Client: The target is cytochrome c biogenesis ATP-binding export protein CcmA, from Alphaproteobacteria: MEGFTGTELTCIRNERVVFAELDFSVTTGGALVLSGPNGSGKSSLLRVMAGISRPAEGQISWRGTPIAEDPETYFADMHYVGHRDAVKYSLTVRENLTFHCALRPVAPNIDRALDLTGLTALADLPARMLSAGQTRRLALARMLASPAPLWLLDEPTVSLDTRAMERLVAAIADHRAGGGIVVLSTNVALEIEGATTIDTSVFTGGNKPLWSGPLDSESPSGDEE

The starting minibinder is: MNKEELLKLAKKISKRFPEQQQDKVLYFLEEVIEQEDDDDDDTEEEVEEFFLEVASQRFPVPQ

Consultant: All structures and outcomes here are computed predictions, with no experimental check.

Client: What does Q35N do to the binder?

Consultant: Q35 rests against target I52, Y80 and G82 and hydrogen-bonds to the backbone of H83 and R84. The replacement is predicted to be damaging. No reliable pose emerges, perhaps because the shorter asparagine cannot fill the site.

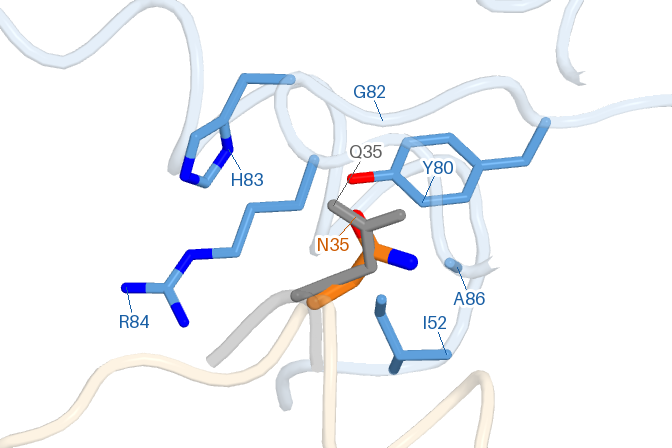
Binder Q35N near target I52, Y80, H83 and R84, with the old side chain gray, the new one orange and target residues blue. Throughout, dashed lines are the polar contacts of just the one model drawn; some don't hold up in repeat predictions, and the text doesn't count them.

Client: What about K3E+D40S?

Consultant: Binder K3, in helix 1, has no lasting target contact, and loop residue D40 only grazes target N14. The calculation favors the pair, which becomes the current lead. Neither new residue holds a contact, so the interface leaves the gain unexplained.

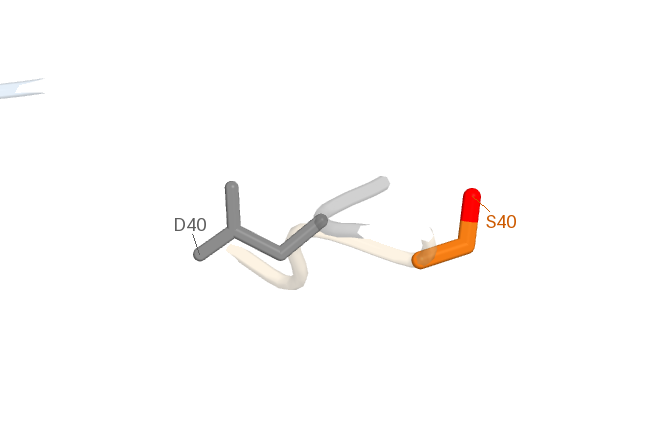
Binder D40S, with the old binder overlaid on the new pose and no target residue near enough to draw.

Client: And V32W+E34Q?

Consultant: In binder helix 2, V32 touches target I52, while E34 lies against target R84 and A86. This variant is much less likely to bind, by the model, and has no dependable placement. Tryptophan may be too bulky, but the two effects cannot be separated.

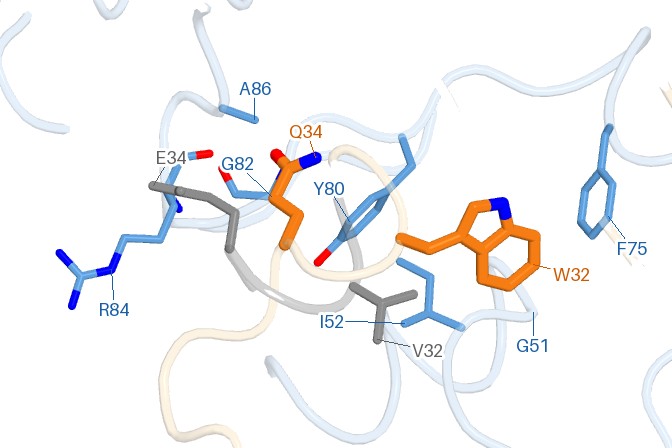
Binder V32W+E34Q near target I52, R84 and A86.

Client: How does Q35N fare on the current lead?

Consultant: Here Q35 contacts target I52, Y80, G82 and R84, with the same backbone hydrogen bonds. The calculation strongly disfavors the replacement. N35 keeps only Y80, suggesting insufficient reach, and binder Y27 loses a hydrogen bond to target H100.

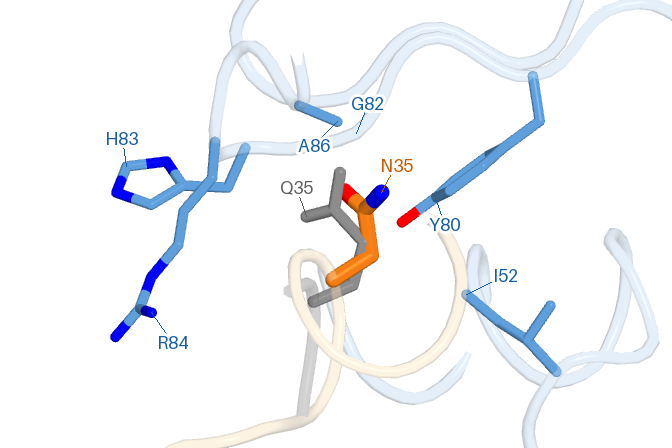
Binder Q35N beside target Y80, G82, H83 and R84.

Client: What happens with E36R?

Consultant: E36, in the binder's loop, brushes target I52 and S53. The replacement is predicted to be advantageous and joins the current lead. R36 has no steady partner, but binder D38 and D39 gain salt bridges to target R84 and R13 respectively, and binder D41 meets target N14. Reversing one charge may help this acidic loop settle differently.

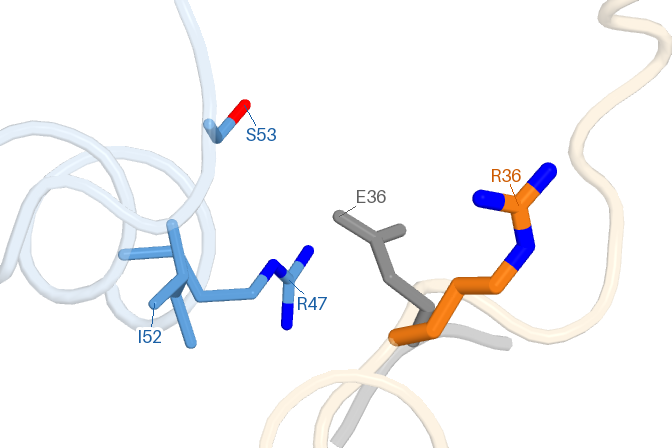
Binder E36R with target R47, I52 and S53.

Client: And D39Y+E53Q?

Consultant: Binder D39 pairs with target R13, and its backbone hydrogen-bonds to N14. E53, in binder helix 3, pairs with target R54. Binding becomes far less likely, by the model. Y39 loses contact, Q53 hardly reaches R54, and the bridge from binder D38 to target R84 disappears. Removing acids that face arginines probably hurts, though neither replacement is isolated.

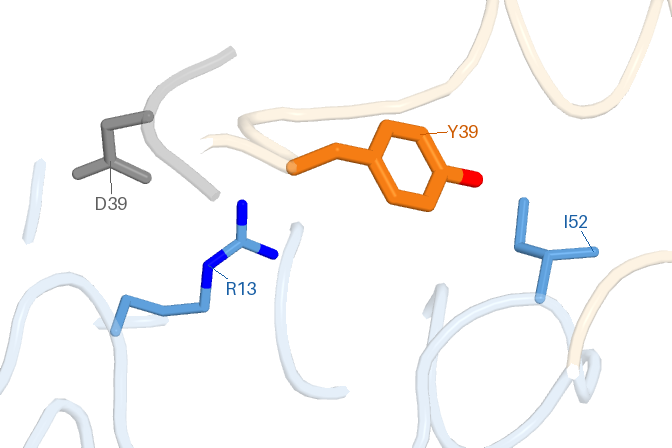
Binder D39Y near target R13 and I52, with the old binder overlaid on the new pose.

Client: What about Y27R+E49L?

Consultant: Y27, in binder helix 2, nestles among target K88, F99, H100 and L103, while E49 in helix 3 has no steady partner. The pair is predicted to be severely damaging, leaving no trustworthy pose. Losing the aromatic ring is the likelier cause, although E49L may contribute.

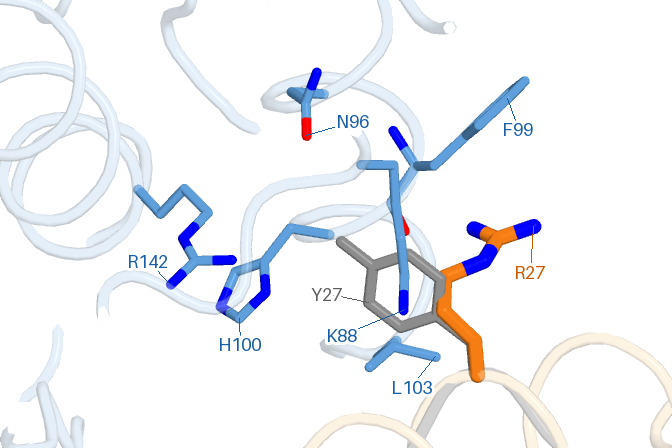
Binder Y27R overlaid on the earlier pose, near target K88, F99, H100 and L103.

Client: What does Q35N do with R36 present?

Consultant: Q35 still spans target I52, Y80, G82 and R84, bonding to the backbone of H83 and R84. The variant is heavily disfavored by the calculation. N35 retains just Y80 and binder E31 leaves target A86, again suggesting that the amide needs its longer stalk.

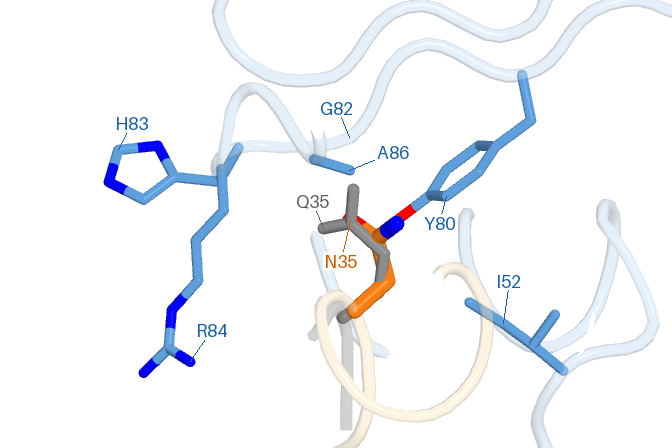
Binder Q35N with target I52, Y80, R84 and A86.

Client: And E34I?

Consultant: Binder E34 leans on target R84 and A86. The replacement is predicted to be tolerated, without clear gain, so the current lead stays. I34 keeps both contacts and adds a hydrogen bond from its backbone to R84, so the charge here seems dispensable.

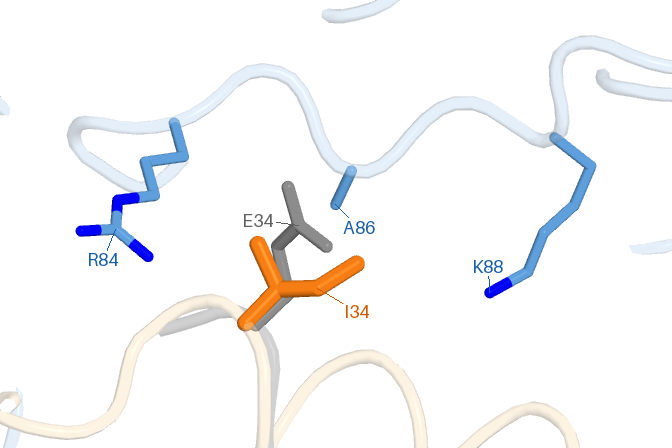
Binder E34I beside target R84, A86 and K88.

Client: How about Q57F?

Consultant: Q57, in binder helix 3, touches target P71 and F75. This variant is more likely to bind, by the model, and becomes the current lead. F57 lies against target R54, I67, A68 and F75, a largely nonpolar patch that plausibly suits a ring better than an amide. Binder Y27 also regains its hydrogen bond to target H100, though the loop loses its bonds to target N14.

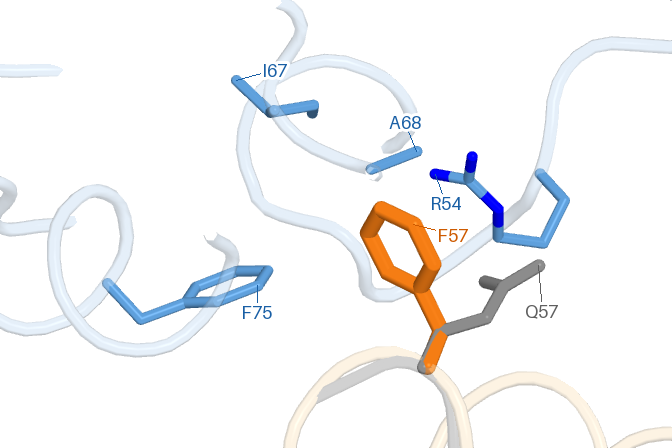
Binder Q57F among target R54, I67, A68 and F75, with the old binder overlaid on the new pose.

Client: What does E34I+Q35N give?

Consultant: Binder E34 touches target R84 and A86, now with a backbone hydrogen bond to R84, and Q35 occupies its usual site by target I52 and Y80. The calculation disfavors the combination. I34 loses that bond. N35 keeps Y80 and the bond to target H83 and gains one to R47, but releases I52, G82 and R84. The earlier single replacements point toward Q35N as the cause.

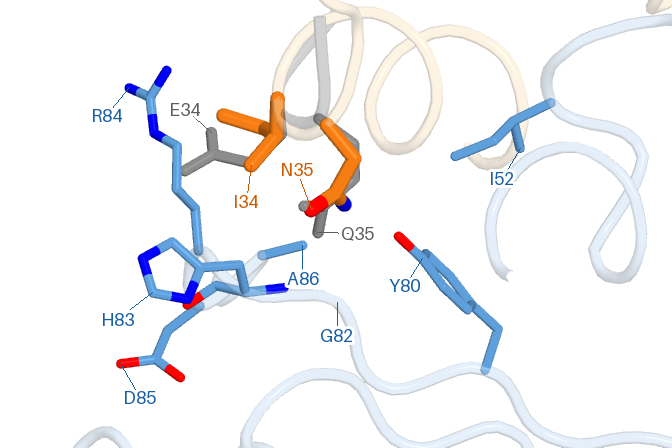
Binder E34I+Q35N near target Y80, H83, R84 and A86.

Client: And Q35N alone, with F57 present?

Consultant: Q35 starts with the same packing and its bonds to target H83 and R84. The replacement is predicted to be damaging. N35 keeps both bonds yet packs only against target Y80, and binder E34 loses its bond to R84. Hydrogen bonding apparently cannot substitute for glutamine's fuller fit.

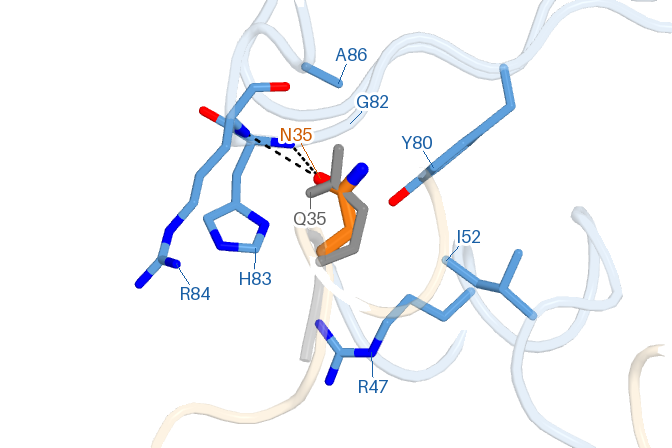
Binder Q35N with target R47, Y80, H83 and R84.

Client: What about K24A?

Consultant: K24, in binder helix 2, rests on target L103. The model finds binding about equally likely, and the current lead keeps lysine. Alanine scarcely reaches L103, so that contact probably matters little.

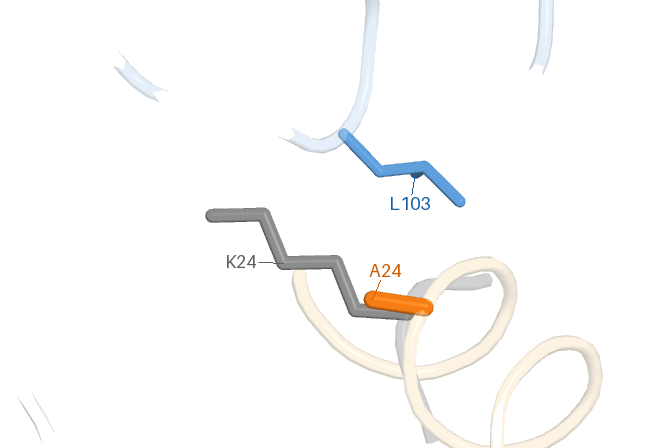
Binder K24A beside target L103.

Client: And Y27D?

Consultant: Binder Y27 contacts target K88, F99, H100 and L103 and hydrogen-bonds to H100. The calculation strongly disfavors this variant, and no convincing pose remains. Together with the arginine variant, this suggests that neither charge can stand in for the ring's broad packing surface.

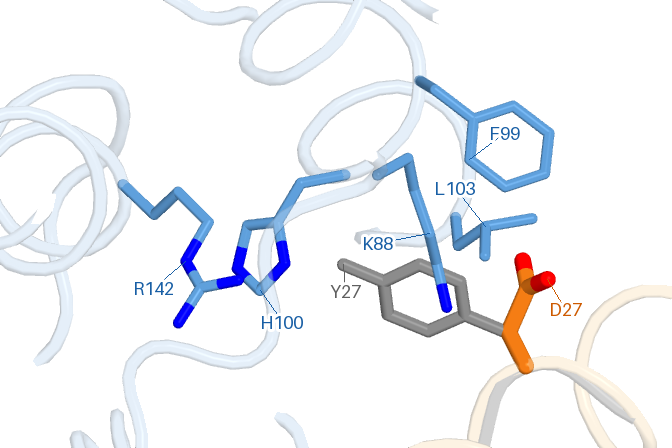
Binder Y27D overlaid on the earlier pose, near target K88, F99, H100 and L103.

Client: What happens with D23I+Q35N?

Consultant: D23, in binder helix 2, skims target L103, while Q35 fills its site between target I52 and R84. The pair is less likely to bind, by the model. I23 gains target F99, while N35 keeps its hydrogen bonds but packs only against target Y80. Any benefit from I23 seems too small to offset that loss.

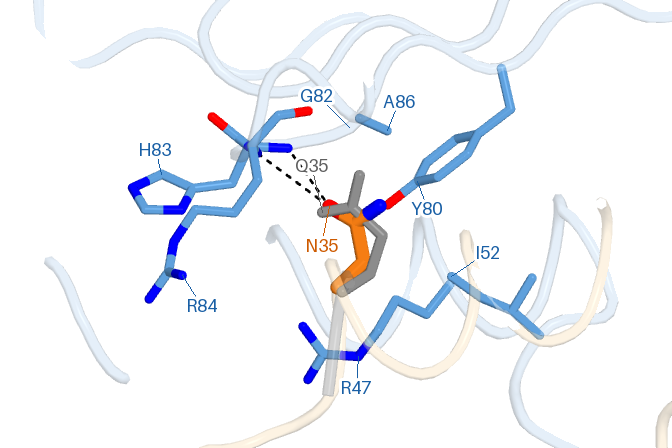
Binder Q35N near target I52, Y80, H83 and R84.

Client: Which design is best overall?

Consultant: The one carrying K3E+E36R+D40S+Q57F, which is strongly favored over the start and has a confidently predicted interface: MNEEELLKLAKKISKRFPEQQQDKVLYFLEEVIEQRDDDSDDTEEEVEEFFLEVASFRFPVPQ

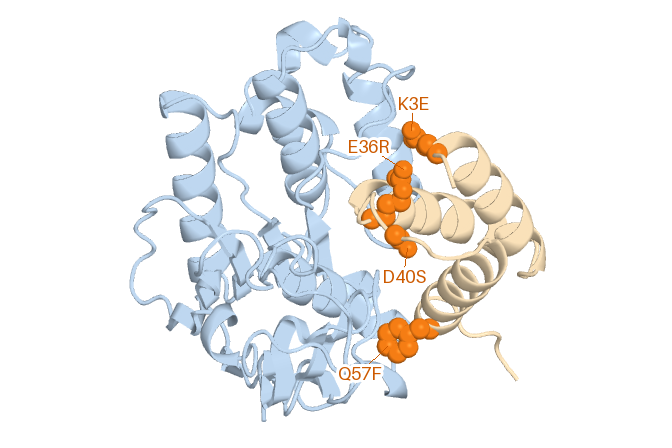
The final complex, with the target pale blue, the binder pale orange and side chains changed from the start as orange spheres.

Client: What does this target want from a binder?

Consultant: The predictions favor two anchors on binder helix 2: tyrosine at 27 against target F99, H100 and L103, and glutamine at 35, long enough to pack against target I52 while bonding to the backbone of H83 and R84. They also favor phenylalanine at 57 by target I67 and F75, arginine at 36, and probably acids at 37, 39 and 53 facing target R13, R47 and R54. Binder positions 24 and 34 look more forgiving. The predictions argue against shortening Q35 or putting a charge at 27 and, less certainly because those replacements come in pairs, against bulk at 32 or removing the acids at 39 and 53.